# Reshaping a minibinder against a DUF4178 protein

The target was a DUF4178 domain-containing protein from Chloroflexota, possibly just one domain of it: MFRSLFGKRKRRSDPGQAPKDDSIRSAGVDDVVVIPGFSPTFEDAYFIVESKNRLESAFGKAYELIAVDGDRRVSIEWHDGAELLIVVTEHDDALGLSEVGLDERTLSEWDDNKSIENFVEYDGRKYFYRNSYEVLYYKDDVGAGEGFWLWDFGTEDGEHGLSAVKWEGRPFEAYISVTVSPHIVRVYGK

The starting design was a minibinder of 91 residues: ERKRLTYEIGDDTIEVIAMGKGYSFFNLSNLPWDEVVYEIVKEYLDDEQIEEVIDFIEENGSAQIVINSNGEKRFFNASPFGVQELKKRRR

In silico complex, binder last:
């Protein structure tokens, strides 16, 4: 008989308590998300949230914060699951599939053969296939969702990601992301 | 290059391929993750082998379980935080 002493982590939040000001889960429009030491080009990043969007799929729910620090616009995506995951993508830096060494045929093949050993190499990093699936995107967390297809890749250490995205009627887009430890992220109200 | 466990049972193959730490799954299942792993592989592996798989996943942070049976592959991403089956696109 198998028994695990390290079962699923219990939720730590009390639903009746006020949101904590240093939690990404409490972040909303006009809040400031601070990421210390985010990127070698600036020490601390102070992102003012412009919009909060919801993503839903068969594999879970996530939120996207579109946020700005000066001229820098990012998508801060966090996943509402058993383990908190935060990834940051430069919002205006969409790449084409060929720029990241992908094409539509390869993506279709990997959607059927979902091996973690499938990878592409970009800018000196190997990005391994993780999963691919449809996502519903709810702009401003309301209304009817708009669907896109996602191919999710990551480096072996989990610190960088690559996403291929296909919206109906639009060209494929690719994005590079950086994983951020939830413990260093602070959220302040305006 | 990735660490793995491989089990050959008749014409079936089970591979467990390390995925590393920092990988998170979106499955909101309330079931214990080791029980889900057990249910996935119990038709192929004995209890000692299943315990080896569970230990491997814990040691490496996460792993992909690939079951190749009857000419079809099934893929599962597993960690102590959750287990998901990666399903093929509906056509």
């Amino acid at each position: 008989m198998f028994r695990s002493l390290f079962g699923k982590r219990k939720r730590r939040s009390d639903p009746g308590q006020a949101p904590k000001d240093d939690s990404i889960r409490s972040a909303g429009v006009d809040d400031v998300v601070v990421i210390p030491g985010f990127s070698p080009t600036f020490e601390d990043a102070y992102f003012i949230v412009e919009s909060k969007n919801r993503l839903e799929s068969a594999f879970g729910k996530a939120y996207e914060l579109i946020a700005v620090d000066g001229d820098r616009r990012v998508s801060i995506e966090w996943h509402d699951g058993a383990e908190l995951l935060i990834v940051v993508t430069e919002h205006d830096d969409a790449l084409g599939l060929s720029e990241v060494g992908l094409d539509e045929r390869t993506l279709s093949e990997w959607d059927d053969n979902k091996s973690i050993e499938n990878f592409v190499e970009y800018d000196g990093r190997k990005y391994f296939y993780r999963n691919s699936y449809e996502v519903l995107y709810y702009k401003d967390d309301v209304g009817a969702g708009e669907g896109f297809w996602l191919w999710d890749f990551g480096t072996e250490d989990g610190e960088h990601g690559l996403s291929a995205v296909k919206w109906e009627g639009r060209p494929f887009e690719a994005y590079i992301s950086v994983t951020v430890s939830p413990h260093i992220v602070r959220v302040y109200g305006k | 290059e990735r660490k793995r466990l491989t089990y050959e049972i008749g014409d079936d193959t089970i591979e467990v391929i390390a995925m590393g730490k920092g990988y998170s799954f979106f499955n909101l299942s309330n079931l214990p993750w080791d029980e889900v792993v057990y249910e996935i592989v119990k038709e192929y592996l004995d209890d000692e082998q299943i315990e080896e798989v569970i230990d491997f996943i814990e040691e490496n942070g996460s792993a992909q379980i690939v079951i190749n049976s009857n000419g079809e592959k099934r893929f599962f991403n597993a960690s102590p935080f959750g287990v998901q089956e990666l399903k093929k696109r509906r056509r």

At the center of the site, the binder's Q64 hydrogen-bonded to the backbone of target K114 and I116, and its N77 to the backbone of target R130. Binder R2, I17 and M19 gathered around target I116, while binder F75 lay along target N113, K114 and S115. Further out, the binder met the target's F59, E83, D111 and W149.

All the structures and effects that follow came from computation, and none from experiment. Each variant made a few swaps in the working design, meaning the best binder so far, and was compared with it.

## Around the target's I116, R130 and F59

The first variant combined I17->V, D34->I and I50->R, and predicted affinity decreased. On the binder's second strand, I17 had rested against target I116 and E117, whereas valine, a carbon shorter, reached only I116. The other swaps sat in helices and had no lasting target contact before or after. The binder also shifted, so thinner packing or disturbed helices could have been responsible.

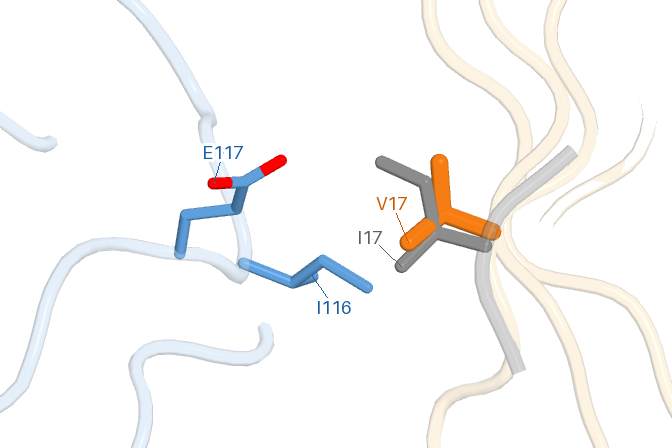
The binder's I17->V swap beside target I116 and E117, with the old side chain gray, the new one orange and target residues blue. In every panel, a dashed line is a polar contact in that particular model; a bond that most other predictions lack is treated as absent in the text.

With N77->M and F81->L, predicted binding was much weaker. Methionine on the fourth strand leaned on target N131 but gave up asparagine's hydrogen bond to the target R130 backbone. The loop leucine kept phenylalanine's contact with target E83 and added A82. That made the missing hydrogen bond the likelier cause, although the swaps were not tested separately.

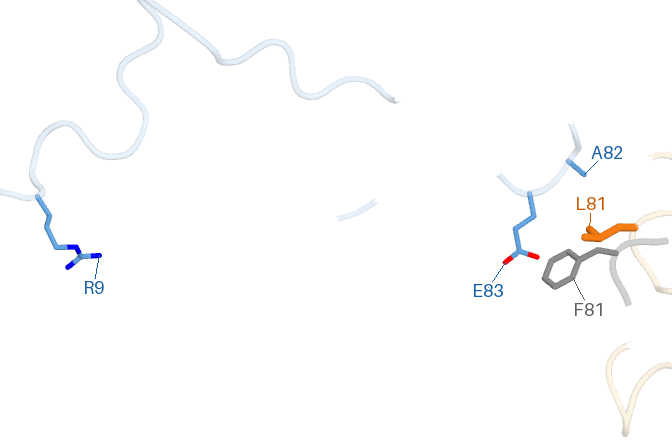
The binder's F81->L swap, with target R9, A82 and E83.

Pairing F26->Q with L86->F was predicted to be severely damaging. Binder F26 had covered target F59 and G60 from a loop, and binder L86, on the fifth strand, had fitted against target K114 and N131. This variant could not be placed reliably, so its contacts were unknown. Plausibly, glutamine replaced the aromatic ring poorly, or phenylalanine was too bulky for leucine's space.

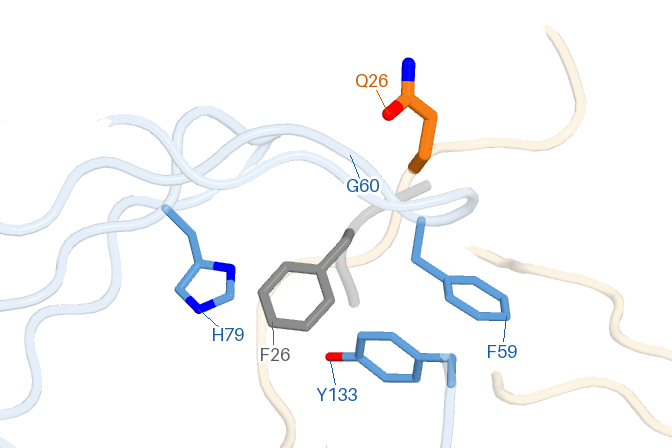
The binder's F26->Q swap, with target F59, G60, H79 and Y133.

## The target's K114 loop and the edges of the site

S24->G and F75->L together were predicted to destabilize the complex. Glycine lost the serine's hydrogen bond to the backbone of target E83 and only grazed target H79 and L85. On the fourth strand, the ring of F75 had spanned target N113, K114 and S115, but leucine touched K114 alone. A broad, flat side chain may have suited that stretch better.

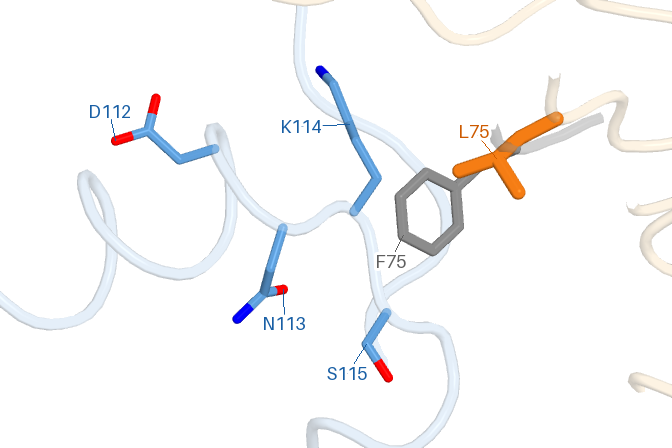
The binder's F75->L swap, with target D112, N113, K114 and S115.

Next came Y38->H and R89->K, a pair predicted to be harmful. Helix position 38 had no consistent target contact either way. In the binder's tail, R89 had lain against target D111 and W149, and lysine kept only W149. Since the positive charge remained, arginine's reach and flat end group may have been what mattered.

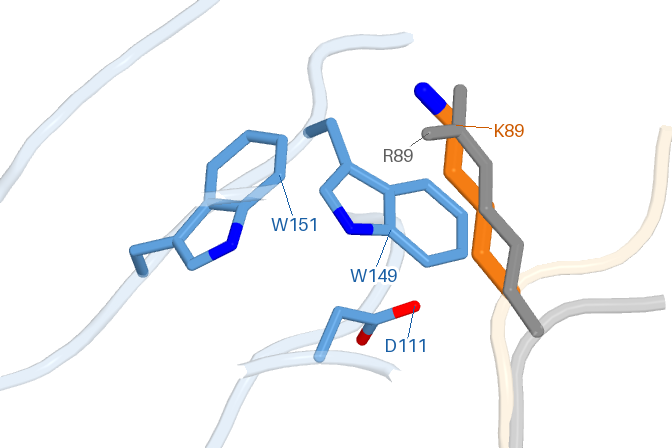
The binder's R89->K swap, with target D111, W149 and W151.

For F81->A with L86->D, predicted affinity fell. Alanine still touched target E83. Aspartate kept leucine's contacts with target K114 and N131, and even added a salt bridge to K114 and a hydrogen bond to target Y129. Those gains did not explain the result. One possibility was that stripping water from a charged group cost more than the new bonds repaid.

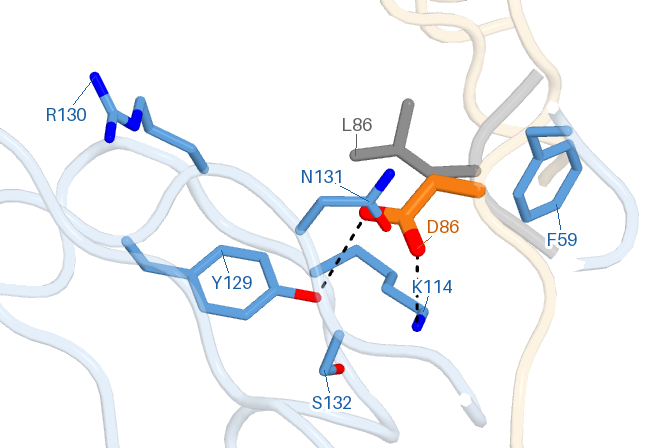
The binder's L86->D swap among target residues including K114, Y129 and N131.

The loop swaps Y23->L and F81->N were predicted to be tolerated, with little net change. Leucine gave up most of tyrosine's contact with target R130. Asparagine replaced packing against target E83 with a hydrogen bond and touched target A82, while binder Q84 gained a hydrogen bond to target N131. Gains and losses may have balanced, and the swaps were not kept.

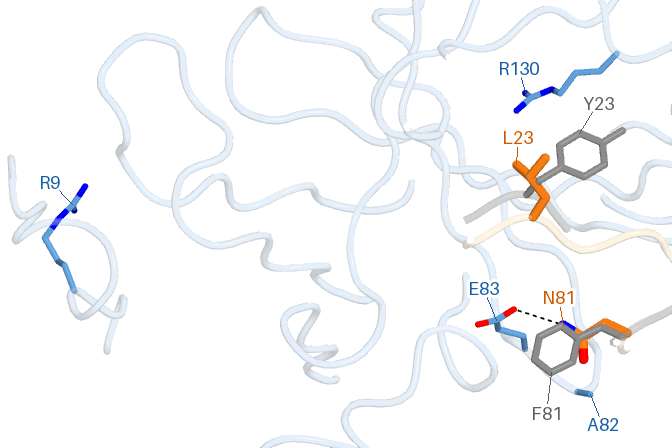
The binder's F81->N and Y23->L swaps, with target R9, A82, E83 and R130.

When N27->T was joined to R89->Y, predicted binding was weaker. The loop threonine brushed target F59, where asparagine had made no regular contact. Tyrosine, however, lost arginine's hold on both target D111 and W149. Like the lysine variant, this suggested that arginine suited an acid and an aromatic ring lying side by side.

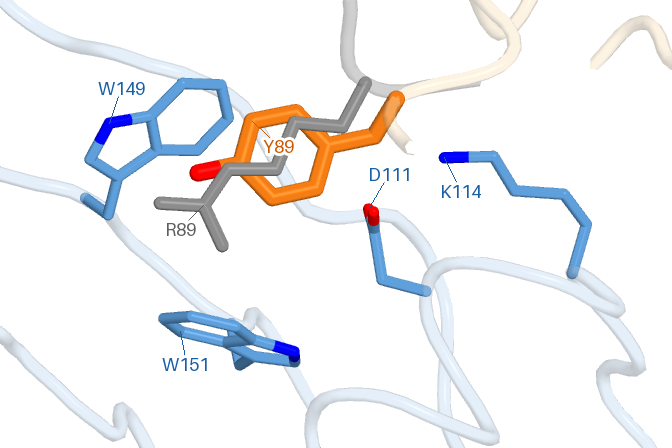
The binder's R89->Y swap, with target D111, K114, W149 and W151.

A variant carrying D47->E, I54->V and Q84->M was predicted to be damaging. In the second helix, position 47 remained without a steady partner, and the valine picked up target R9. On the fifth strand, methionine lay against target F59 as glutamine had. The binder shifted, but its contacts offered no clear explanation.

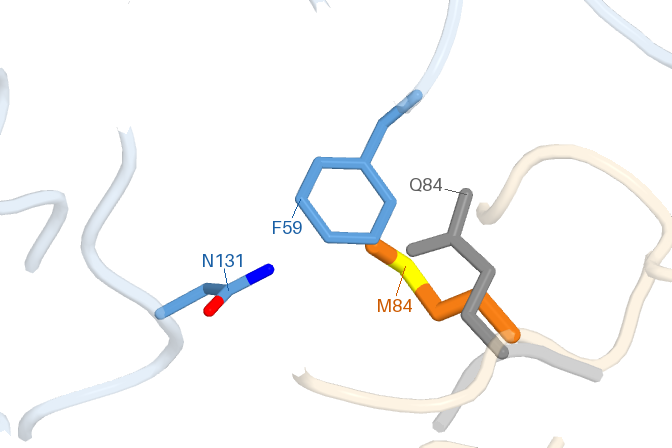
The binder's Q84->M swap, with target F59 and N131.

G22->Y and S29->Q, both in loops, left predicted affinity about the same. Glycine had just skimmed target L85, and neither new side chain engaged the target. Binder S24 lost its hydrogen bond to the target E83 backbone, which suggested that bond was dispensable. The starting sequence remained the working design.

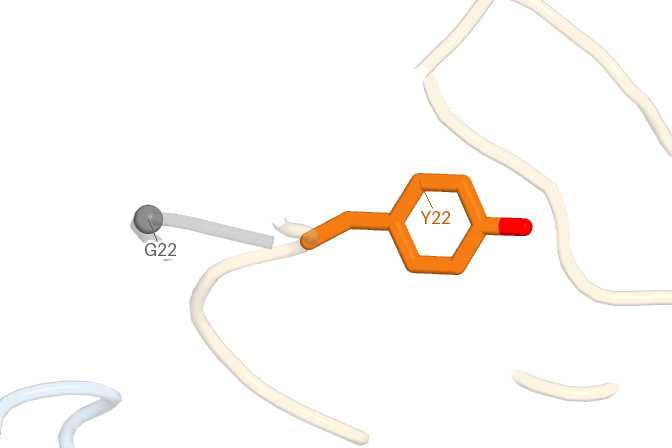
The binder's G22->Y swap, with the old binder overlaid on the new pose and no target residue near enough to draw.

F75->Y and K87->R were predicted to stabilize the complex, and this variant became the working design. Tyrosine preserved the ring's packing along target N113, K114 and S115 and added a hydrogen bond to N113. Loop position 87 bonded to target K114 through its own backbone, as before. Tyrosine's hydroxyl, well suited to such a polar loop, was the more visible explanation, though arginine may have contributed. As the binder shifted, its E15 also left the like-charged target E117, but that had happened in unfavorable variants too.

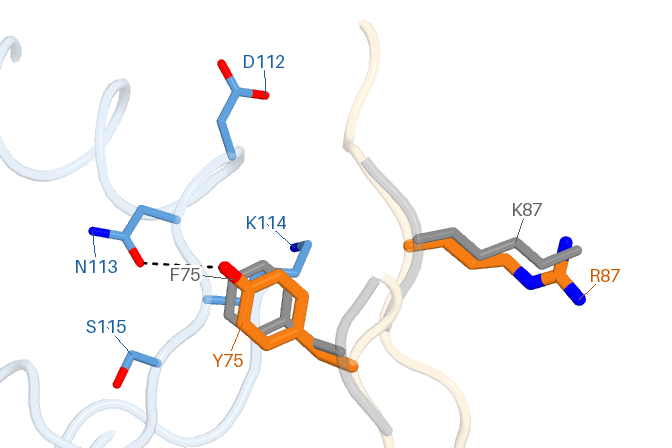
The binder's F75->Y and K87->R swaps, with target D112, N113, K114 and S115.

## The binder's helices and outer loops

I54->L with N70->D was predicted to be harmless but no improvement, and was set aside. Neither the helix position nor the loop position held on to the target, before or after. Binder F26 lost the contacts it had by then with target D80 and G81, apparently at little cost.

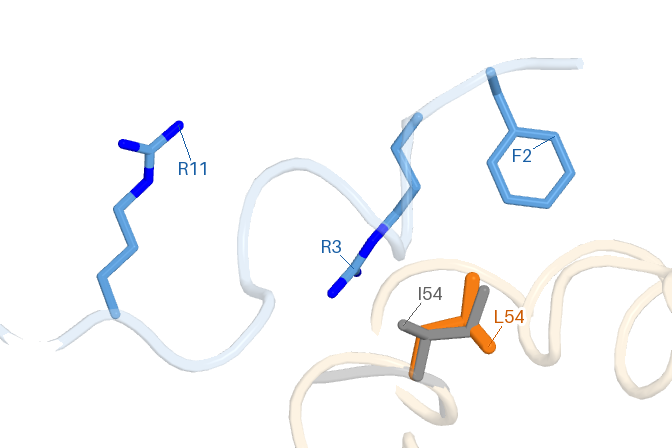
The binder's I54->L swap, with target F2, R3 and R11.

I54->L appeared again, now with P80->V, and predicted binding was essentially unchanged. Neither position had been engaged, but this time leucine settled against target F6 and R9, and the loop valine grazed target R12. Binder D34 and Y38 also reached target F6, and binder D47 reached target L5. Extra contact with the target's N-terminal segment thus brought no evident benefit, and the working design stood.

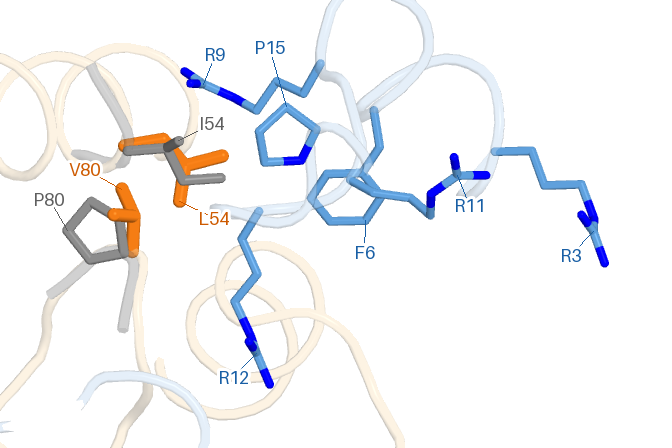
The binder's I54->L and P80->V swaps, with target residues including F6, R9 and R12.

The combination of D34->N, E35->K and E85->Y was predicted to be neutral and was not carried forward. The first two swaps made the first helix less negative, at positions that found no stable partner either way. On the fifth strand, tyrosine only skimmed target F59, as glutamate had.

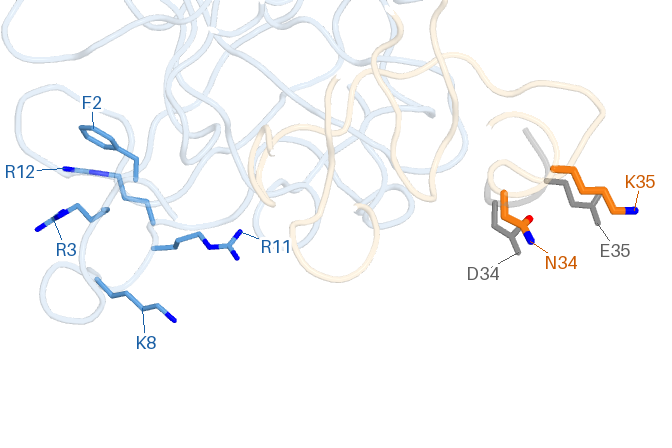
The binder's E35->K and D34->N swaps, with target F2, R3, K8, R11 and R12.

With S24->V, P80->V and E85->I, predicted affinity increased, and all three entered the working design. Binder S24 had by now only brushed target E83 and L85. Neither loop valine made a persistent contact, and isoleucine stayed at the fringe of target F59. The gain may have been indirect: neighboring binder Q84 acquired a hydrogen bond to target N131, and isoleucine, which favors strands, might have steadied it. No single swap could be credited.

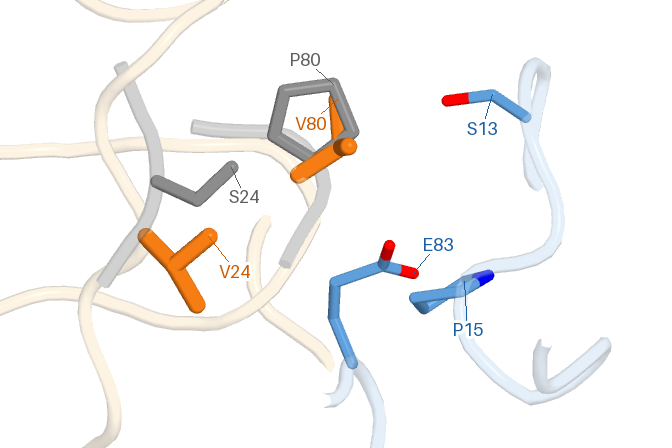
The binder's S24->V and P80->V swaps, with target S13, P15 and E83.

## The binder's N-terminus and central strands

R2->N, R4->I and F26->L were predicted to destabilize the complex greatly. Binder R2 had stretched across target I116 and F128, and the shorter asparagine held neither. On the first strand, isoleucine could not replace R4's salt bridge to target E117. Position 26 exchanged a faint contact with target F59 for packing against target H79. Losing the arginines seemed the likeliest cause.

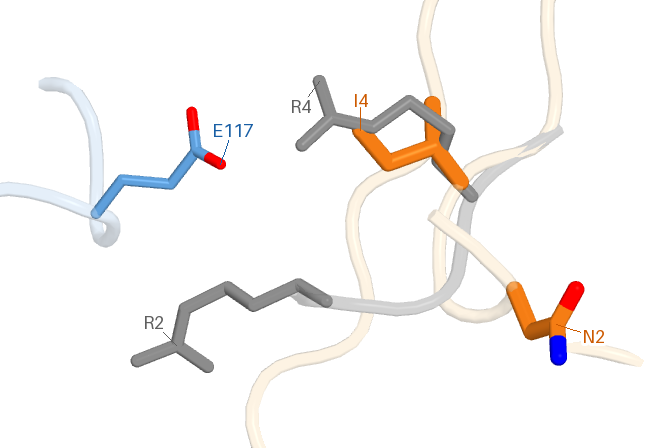
The binder's R2->N and R4->I swaps near target E117, with the old binder overlaid on the new pose.

After N77->R, F81->M and Q84->K, predicted binding was far weaker. Binder N77 had hydrogen-bonded to the target R130 backbone, binder F81 had touched target E83, and binder Q84 had met target F59 and N131. No dependable arrangement emerged for the variant. Long, positive side chains may have been poor substitutes for neutral amides near the target's K114 and R130.

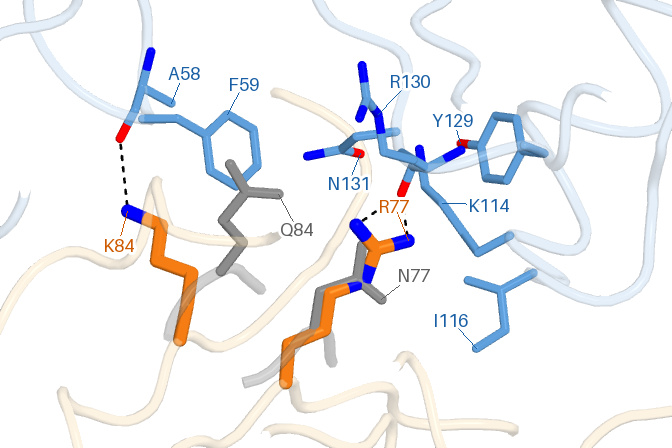
The binder's N77->R and Q84->K swaps, with target residues including F59, K114, R130 and N131.

Bringing together R2->N, I17->F and D55->W was predicted to be very harmful. In the working design, R2 and I17 both pressed on target I116, and D55 in the second helix formed a salt bridge with target R9. The variant's placement was too uncertain to read. Lost arginine packing, crowding by phenylalanine and removal of the acid could each have played a part.

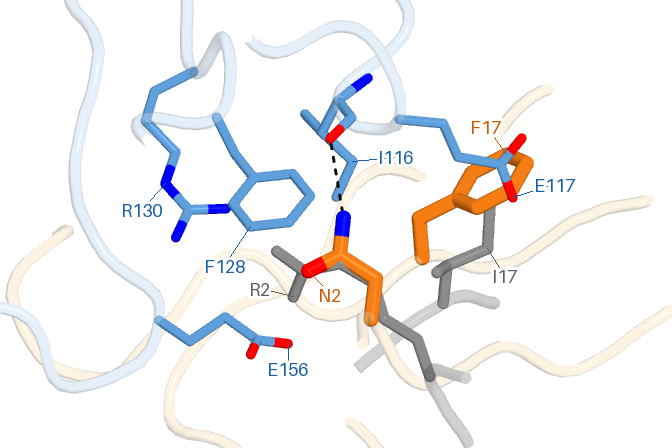
The binder's R2->N and I17->F swaps, with target I116, E117, F128, R130 and E156.

## The interface as a whole

The best design overall carried S24->V, F75->Y, P80->V, E85->I and K87->R, and its predicted binding was stronger than the starting design's: ERKRLTYEIGDDTIEVIAMGKGYVFFNLSNLPWDEVVYEIVKEYLDDEQIEEVIDFIEENGSAQIVINSNGEKRYFNASVFGVQILRKRRR

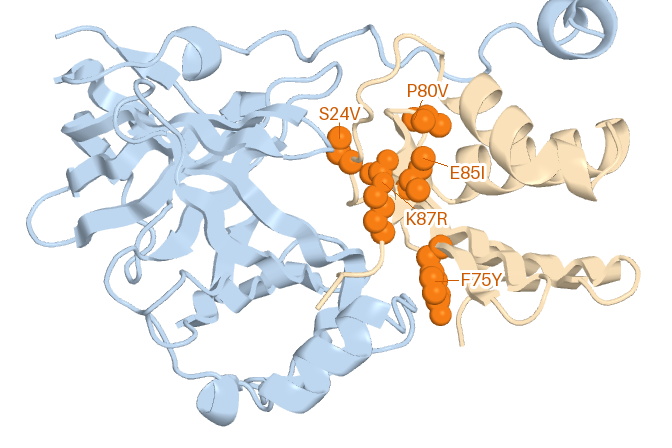
The whole final complex, with the target pale blue, the binder pale orange and side chains that differ from the start as orange spheres.

What did this target want? Because swaps always came in groups, the preferences at single positions remained inferences. The predictions favored neutral amides at binder Q64, N77 and Q84, bonding to the target's backbone and its N131, although Q64 was never varied. They favored an aromatic ring at binder position 75, preferably tyrosine, along target N113 to S115, and leucine at 86 against target K114 and N131. Around target I116 they favored the packing of binder R2 and I17, alongside the untested M19. Binder arginines at 4 and 89 suited target E117 and the target's D111 and W149, respectively.

The predictions argued against shortening those arginines, replacing N77, or putting an acid or a bulky ring at 86, and both variants that replaced binder F26 fared very poorly. They left the most freedom at binder positions away from the contact surface, such as 29, 35, 70 and 80.